# Fitting a helical minibinder to a TIGR04076 family protein

How can a small protein cover a greasy surface when charged groups lie all around it? This site on a bacterial TIGR04076 family protein posed that problem. Its methionines, phenylalanines and prolines offered nonpolar surface to bury, but among them sat arginines, lysines, histidines and acids, which generally need polar partners once they are taken out of water.

Target sequence: MEFSEEKVKAISQARGMKPVRVTLVEKIGVCPHEVGDNFLYHHPMFTPQGVCGVAAHSMMPFVQRSADGVPSWEKDNPAIYLIHCPSKKGTIWRIERAE

Starting minibinder, 94 residues: GLTEAEWDKLIEDAREQFEESLDEINELMEENPEYKEFIEAWKEMLTRAYNSAVEFIEDNEDNGPSIDAIRMAEALKYFMPETVEDLKFLIKLN

A model of the two together, with the target as the first chain:
């Protein structure tokens, strides 16, 4: 079974999922990304090129919820997840459905 | 903060769901040997996400706000069965 970008998009559409954008919004510790760097997921299990593996693995459950349209715990903005990358000092990522 | 029992429950619930999800994926692999390599890759990605999430929860027991661990545990328990359903859908699509 081969997964191209086109096939991944088709699967996501068939499942009623939306693409999800993850954006680095705060560096607390050392991170190879820069604030403002962003990546587009078409499916939670298919990590975009260039995302740090540690951040990618920790974000997958929230990417799934976002793609499915499940409200976040952000009272003032339930369309957005703010997730701390697992590290001692870490980073904060914004996870939200893309248009 | 959470009590020790509440922390143990977060981890135990996640582990139980993970094992259940692995059992389902392994059954799908047996039923669909032509997709074995792909299903193995799917299983590995779920396992990496699970391990990362548990590490986060355990780290927050010692160092971080317990609300972040609760949110991770809830998201993980949603994610794992959904990834199994996604795998079933992908197999059917082909």

The binder met the target mainly through its second and third helices. Each design below made substitutions in the template, meaning the best design up to that point. None of these binders was made or assayed, so all structures and binding effects are predictions.

## 1. R71A

Binding was evaluated for R71A, which was predicted to hurt it. Arg71, in the binder's third helix, lay against target Trp73, and alanine still reached that ring. Elsewhere, binder Trp42 lost target His43, and binder Glu74 lost its salt bridge to target Arg65. A longer side chain at position 71 may have helped to hold the helix in place. The template was kept.

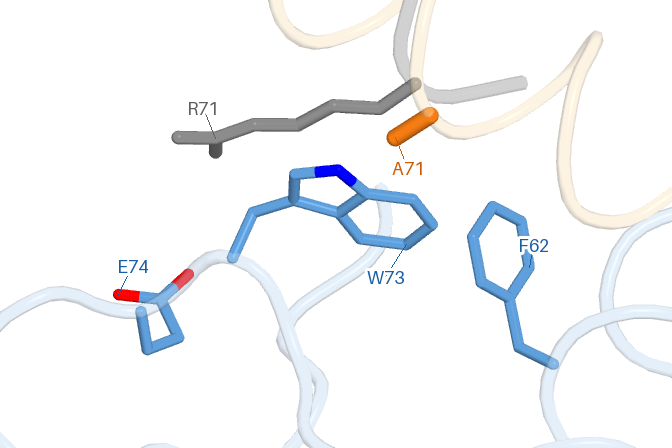
R71A beside target Phe62, Trp73 and Glu74, with the old side chain in gray, the new one in orange and target residues in blue. Only one of the repeated predictions is pictured each time, with dashes for its possible hydrogen bonds; the text goes by what most predictions agree on, which may be fewer bonds.

## 2. R71Q

Next came R71Q. Relative to the template, predicted affinity was neither raised nor lowered, and the substitution was not adopted. Glutamine preserved the contact with target Trp73. Binder Glu74 again lost its salt bridge, so that loss alone was unlikely to explain the alanine result. Side-chain length appeared to matter more here than positive charge.

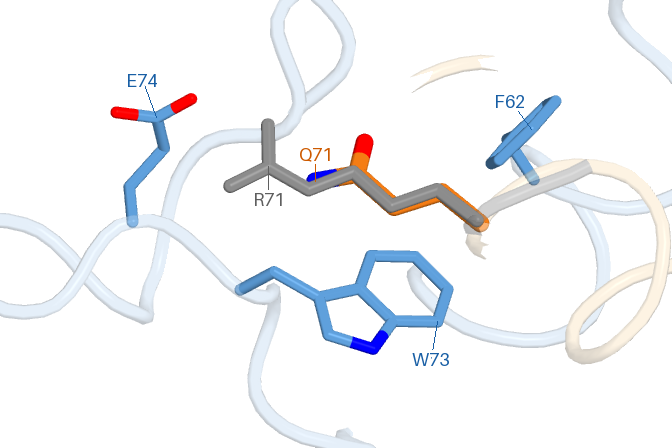
R71Q with target Phe62, Trp73 and Glu74.

## 3. F56W and A75M

A pair of enlargements, F56W and A75M, weakened modelled binding. In the second helix, Trp56 kept phenylalanine's contacts with target His84 and Pro86, added Cys85 and hydrogen-bonded to the His84 backbone. In the third, Ala75 had rested on target Pro61 and Phe62, whereas methionine lay against Phe62 and Arg65. Neighboring binder Glu74 lost its salt bridge and its packing with target Trp73. Crowding was a plausible cause, though the substitutions were not separated. Both were dropped.

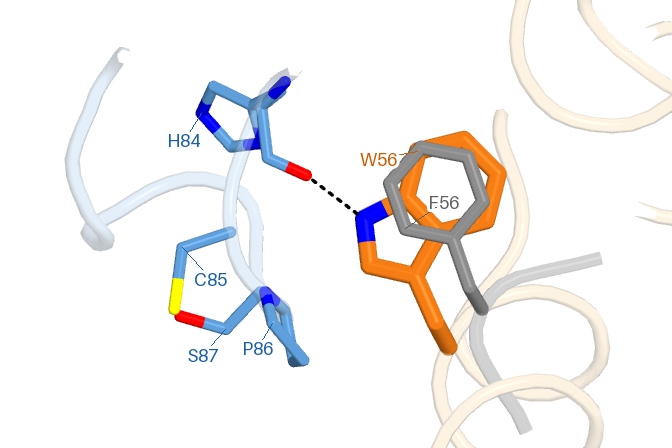
F56W with target His84, Cys85, Pro86 and Ser87.

## 4. L46I

Benchmarked against the template, the L46I variant ranked about equally for predicted binding. Leu46, in the binder's second helix, only grazed target Met45, while isoleucine settled against it. Rearranging the same nonpolar bulk apparently offered little net benefit, and leucine stayed.

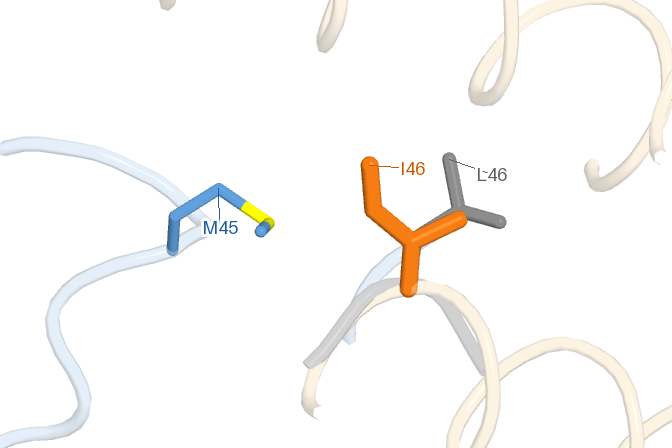
L46I beside target Met45.

## 5. A49M and R71D

The binder bearing A49M and R71D was expected to stick far less well than the template, and was discarded. In the second helix, Met49 extended alanine's contact with target Met60 to include Pro61. Asp71 still touched target Trp73, but binder Glu74 no longer packed against that ring, and binder Tyr78 lost its packing with target Asp68 and Val70. Either the long methionine or the charge reversal could have unsettled the third helix.

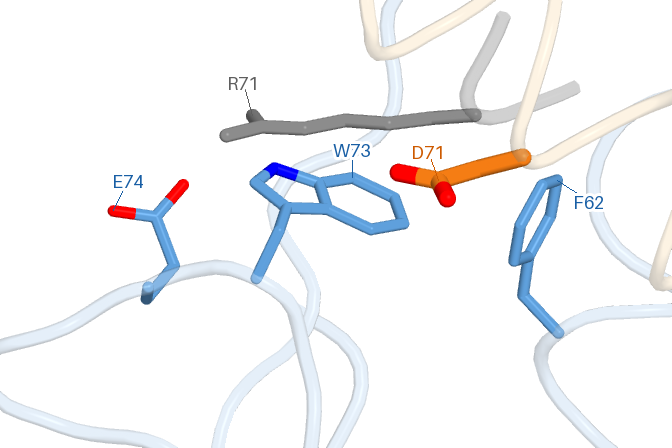
R71D with target Phe62, Trp73 and Glu74.

## 6. F38M and W42M

Modelling F38M with W42M suggested poorer binding. Both positions lay in the binder's second helix. Met38 retained phenylalanine's contacts with target Met1 and Phe3. Trp42 had covered target His43, Met45 and Phe46, but its replacement reached only Met1 and Met45, and binder Tyr35 lost its hold on target Met1. Flexible chains were probably poor substitutes for broad, rigid rings on this patch. The template kept both aromatics.

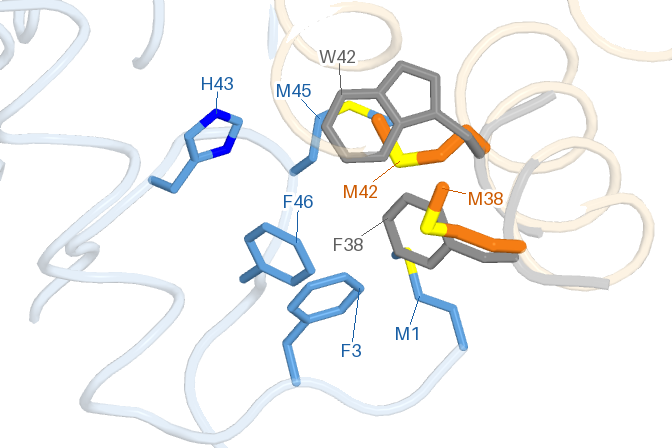
W42M and F38M with target Met1, Phe3, His43, Met45 and Phe46.

## 7. D86K

Binding was computed for D86K, which hurt it severely. Asp86, in the binder's third helix, had formed a salt bridge with target Arg15 and a hydrogen bond with target His43. The lysine variant could not be placed reliably on the target and was set aside. A long, positive side chain facing arginine would likely be repelled.

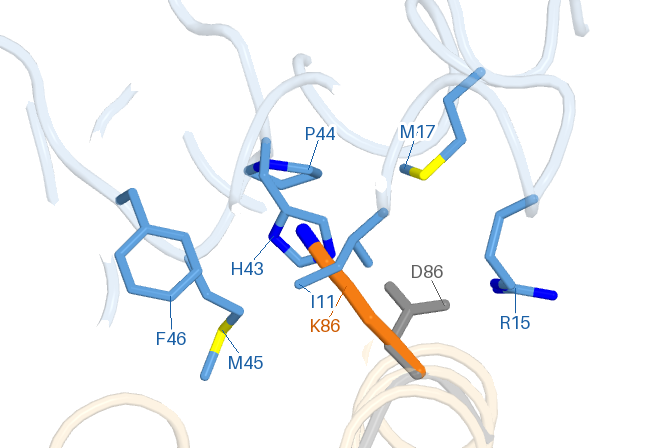
D86K laid onto the template's pose, near target Arg15, Met17 and His43.

## 8. M45Y and E74Y

This design combined M45Y and E74Y. Relative to the template, its predicted affinity was lowered. Binder Met45, in the second helix, had touched target Met60; tyrosine also reached target Met1, Met45 and His57, and hydrogen-bonded to Thr47. Binder Tyr74, however, found no lasting partner, giving up glutamate's links to target Arg65 and Trp73, and binder Tyr78 slipped off target Gln64 and Arg65. The losses may have outweighed the gains, but neither substitution was isolated. Neither was kept.

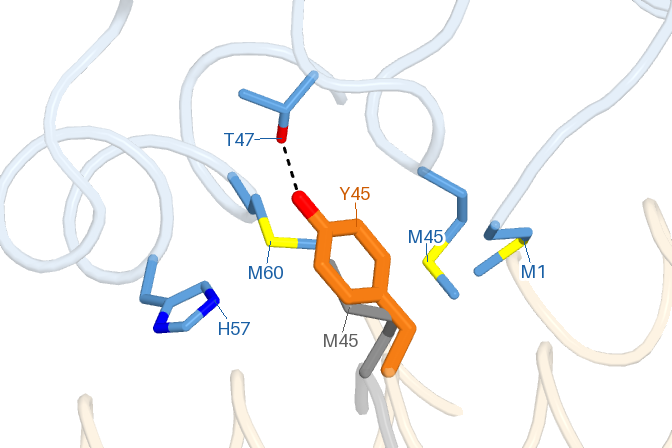
M45Y with target Met1, Met45, Thr47, His57 and Met60.

## 9. A49V and N94Q

Two conservative substitutions, A49V and N94Q, strengthened predicted binding and gave a new template. Where binder Ala49 had touched only target Met60, valine also met His57 and Pro61, and binder Met45 gained contact with target Met45. Binder Trp42 and Ser52 lost their packing with target His43 and His57, respectively. At the binder's end, Gln94 gave up asparagine's hydrogen bond to target Lys7 and merely brushed Phe3 and Lys7. Compact nonpolar filling offered one explanation, but the gain belonged to the pair.

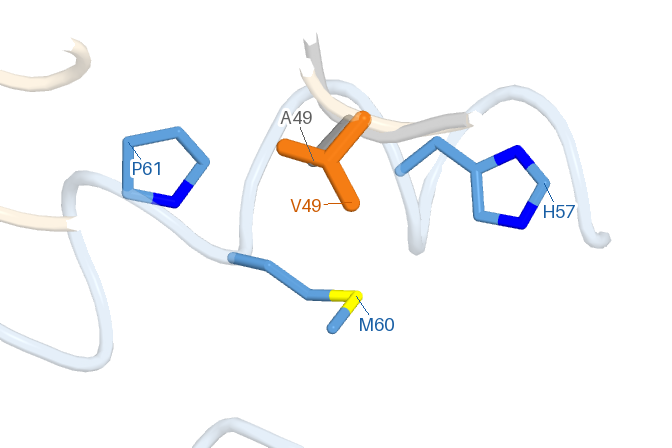
A49V with target His57, Met60 and Pro61.

## 10. N60L and A75D

Against the new template, the variant with N60L and A75D ranked far lower for predicted binding and was rejected. No trustworthy bound structure emerged. Leucine could not supply the hydrogen bond that Asn60, in the second helix, had made to target Ser87. Aspartate would also put a charge where binder Ala75 met nonpolar target Pro61 and Phe62. Either could have contributed.

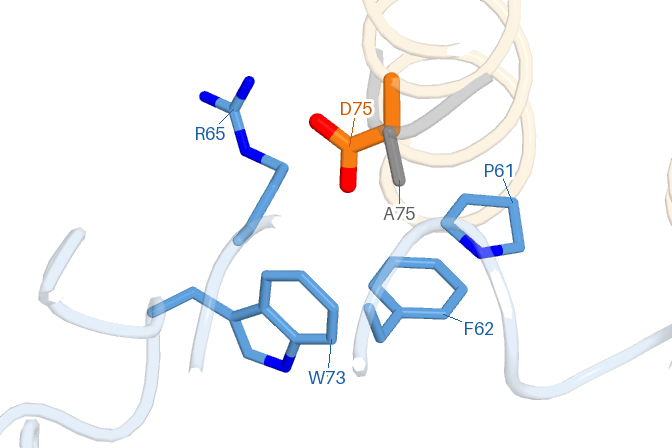
A75D with target Pro61, Phe62, Arg65 and Trp73.

## 11. N63K and A75K

The binder bearing N63K and A75K was predicted to hold the target far more weakly than the template did. Asn63, late in the second helix, had skimmed target Lys88, and lysine made no stable contact. Binder Lys75, like methionine earlier, left target Pro61 for Phe62 and Arg65. Binder Glu82 gained a salt bridge to that arginine, but binder Phe56, Glu74 and Tyr78 each lost packing. Added bulk, or positive charge near basic target residues, may have been responsible. The template stood.

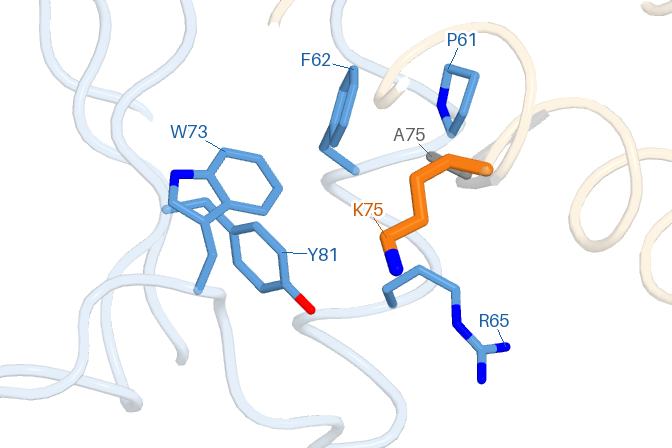
A75K with target Pro61, Phe62, Arg65, Trp73 and Tyr81.

## 12. D86N

Modelling D86N suggested better binding, and this design became the template. Asparagine gave up aspartate's salt bridge to target Arg15 and hydrogen bond to His43. Instead it hydrogen-bonded to target Arg15 and Gln64 while still resting against His43. Farther away, binder Phe56 lost target Ser87. Given the earlier lysine result, position 86 seemed to suit a short polar group without needing a negative charge, perhaps because an amide both donates and accepts hydrogen bonds and costs less to bury.

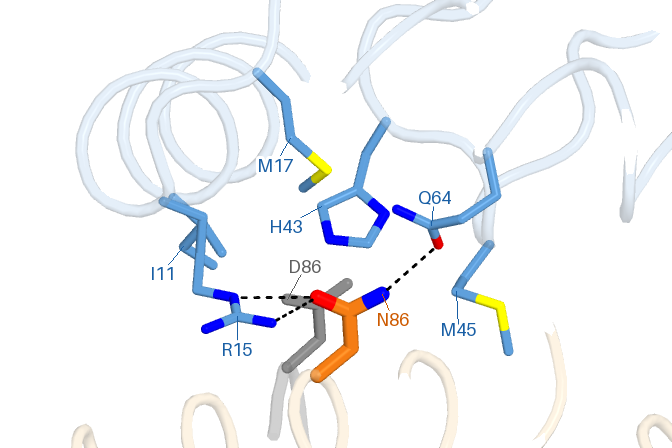
D86N near target Arg15, His43 and Gln64.

## 13. F79I

Binding was evaluated for F79I, which was predicted to damage it greatly. Phe79, in the binder's third helix, had spanned target Met45, Met60, Pro61 and Gln64 at the center of the site. With isoleucine, the binder's position became uncertain. A shorter, branched side chain probably could not fill the ring's place, despite being hydrophobic. Phenylalanine was retained.

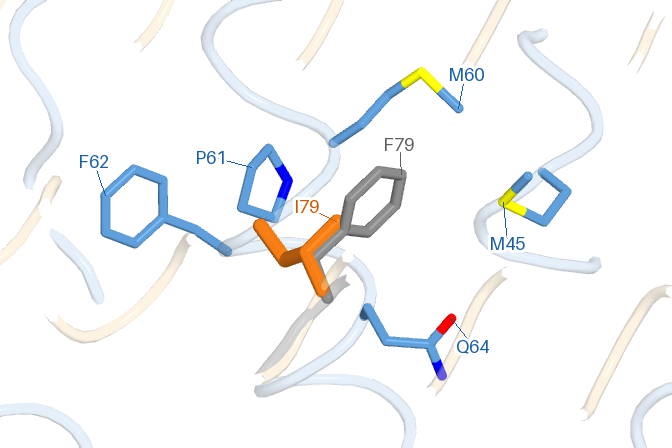
F79I laid onto the template's pose, with target Met45, Met60, Pro61, Phe62 and Gln64.

## 14. N63E and L90I

Here N63E was paired with L90I. Relative to the template, computed affinity was raised, and both were carried forward. Binder Asn63 had no steady partner in this template, whereas glutamate formed a salt bridge with target Lys89. In the third helix, Ile90 covered target Phe3, Ile11 and Phe46, as leucine had. Binder Ser52 gained a hydrogen bond to target Ser58, and binder Phe56 regained target Ser87. An acid made chemical sense beside the target's lysines, although a better fit from isoleucine could also have contributed.

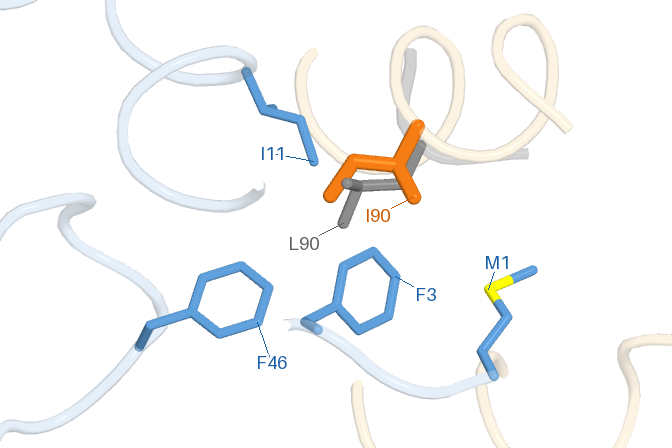
L90I with target Met1, Phe3, Ile11 and Phe46.

## 15. A75Y

Compared with the template, the A75Y variant ranked far lower for predicted binding and was dropped. It yielded no dependable bound arrangement. Binder Ala75 had nestled against target Pro61 and Phe62, apparently leaving no room for a ring. This design isolated position 75, supporting the suspicion that methionine, aspartate and lysine had also been too large there.

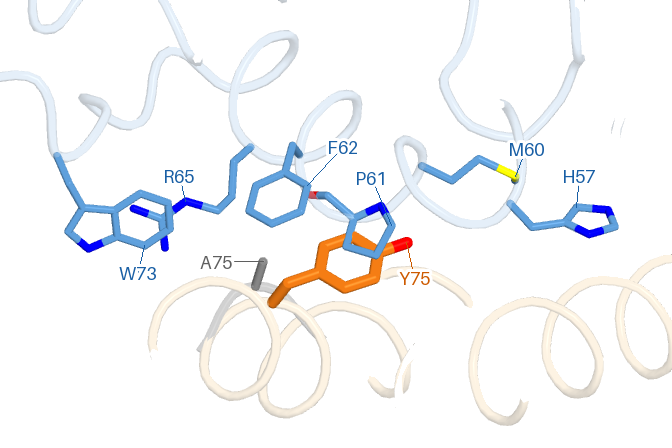
A75Y laid onto the template's pose, near target Pro61, Phe62, Arg65 and Trp73.

## 16. M45Y and D68G

The binder bearing M45Y and D68G was expected to stick far less well than the template, and its placement was unresolved. Binder Met45 had lain against target Met45 and Met60, while binder Asp68 only brushed target His84 and Lys88. Tyrosine may have crowded the methionines, or glycine may have loosened the third helix in which it sat. Neither was adopted.

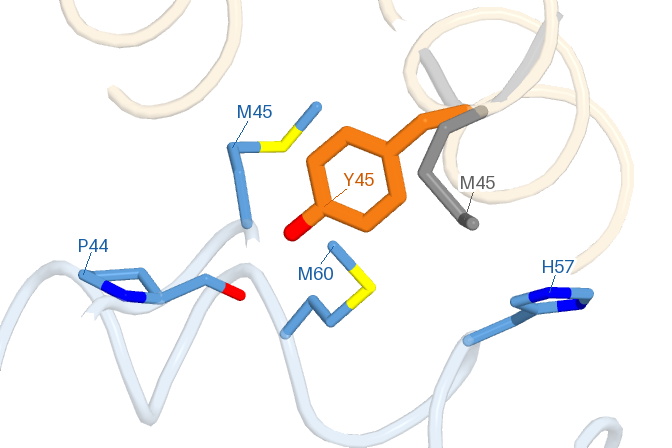
M45Y laid onto the template's pose, with target Pro44, Met45, His57 and Met60.

## 17. S52A and D68H

Modelling S52A with D68H suggested essentially unchanged binding. In the second helix, Ala52 lost serine's hydrogen bond to target Ser58 and made only glancing contact with His57 and Ser58. Binder His68 stayed peripheral, like aspartate, just reaching target His84. The hydrogen bond was perhaps worth little, unless the substitutions offset each other. The template remained.

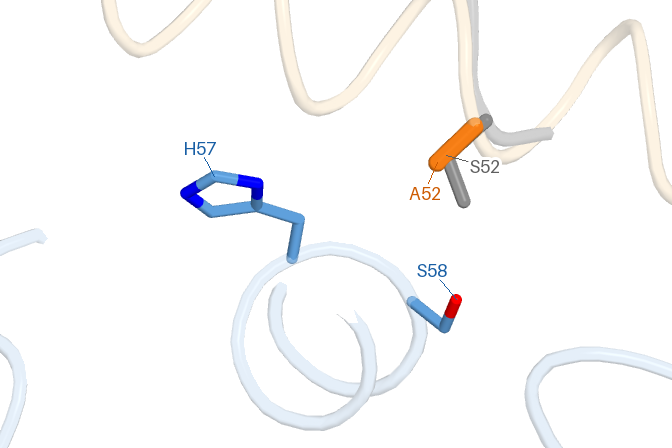
S52A with target His57 and Ser58.

## The resulting binder

The best overall was design 14, carrying A49V, N63E, D86N, L90I and N94Q. It ranked far above the starting binder for predicted binding, and its interface was modelled with confidence.

Final sequence: GLTEAEWDKLIEDAREQFEESLDEINELMEENPEYKEFIEAWKEMLTRVYNSAVEFIEDNEDEGPSIDAIRMAEALKYFMPETVENLKFIIKLQ

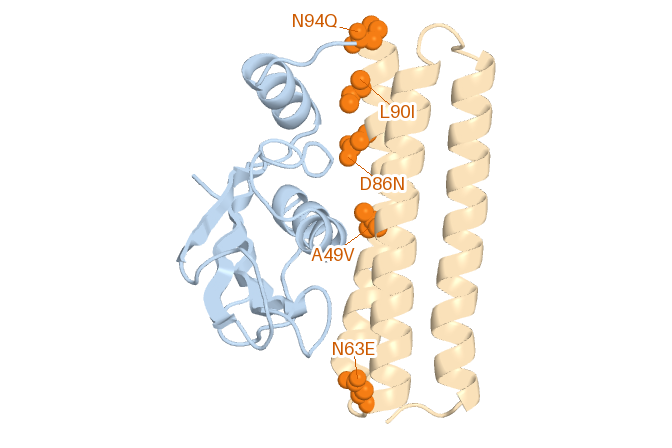
The final complex, with the target in pale blue, the binder in pale orange and side chains that differ from the start as orange spheres.

## What this target wants from a binder

The predictions favored a closely fitted nonpolar center: an aromatic ring at binder position 79 over target Met45, Met60 and Pro61, a tiny alanine at 75 against Pro61 and Phe62, and a compact side chain such as valine at 49. Binder Phe38, Trp42, Phe89 and Ile90 extended that cover across target Phe3, Ile11 and Phe46.

Around the center, they favored matched polar groups: a short amide at binder position 86 for target Arg15 and Gln64, and arginine or glutamine at 71 along target Trp73. The best design also paired binder Glu74 with target Arg65, binder Glu63 with target Lys89, and binder Tyr78 with target Asp68. The evidence was clearest for positions 71, 75, 79 and 86, each of which was changed alone; Tyr78 and Phe89 were never varied.

The predictions argued against enlarging binder position 75, removing the ring at 79, trimming 71 to alanine or facing target Arg15 with lysine. More tentatively, they disfavored tyrosine at binder position 45 and replacing both aromatics at 38 and 42. Throughout, they favored side chains of suitable size and polarity over those that simply reached more of the target.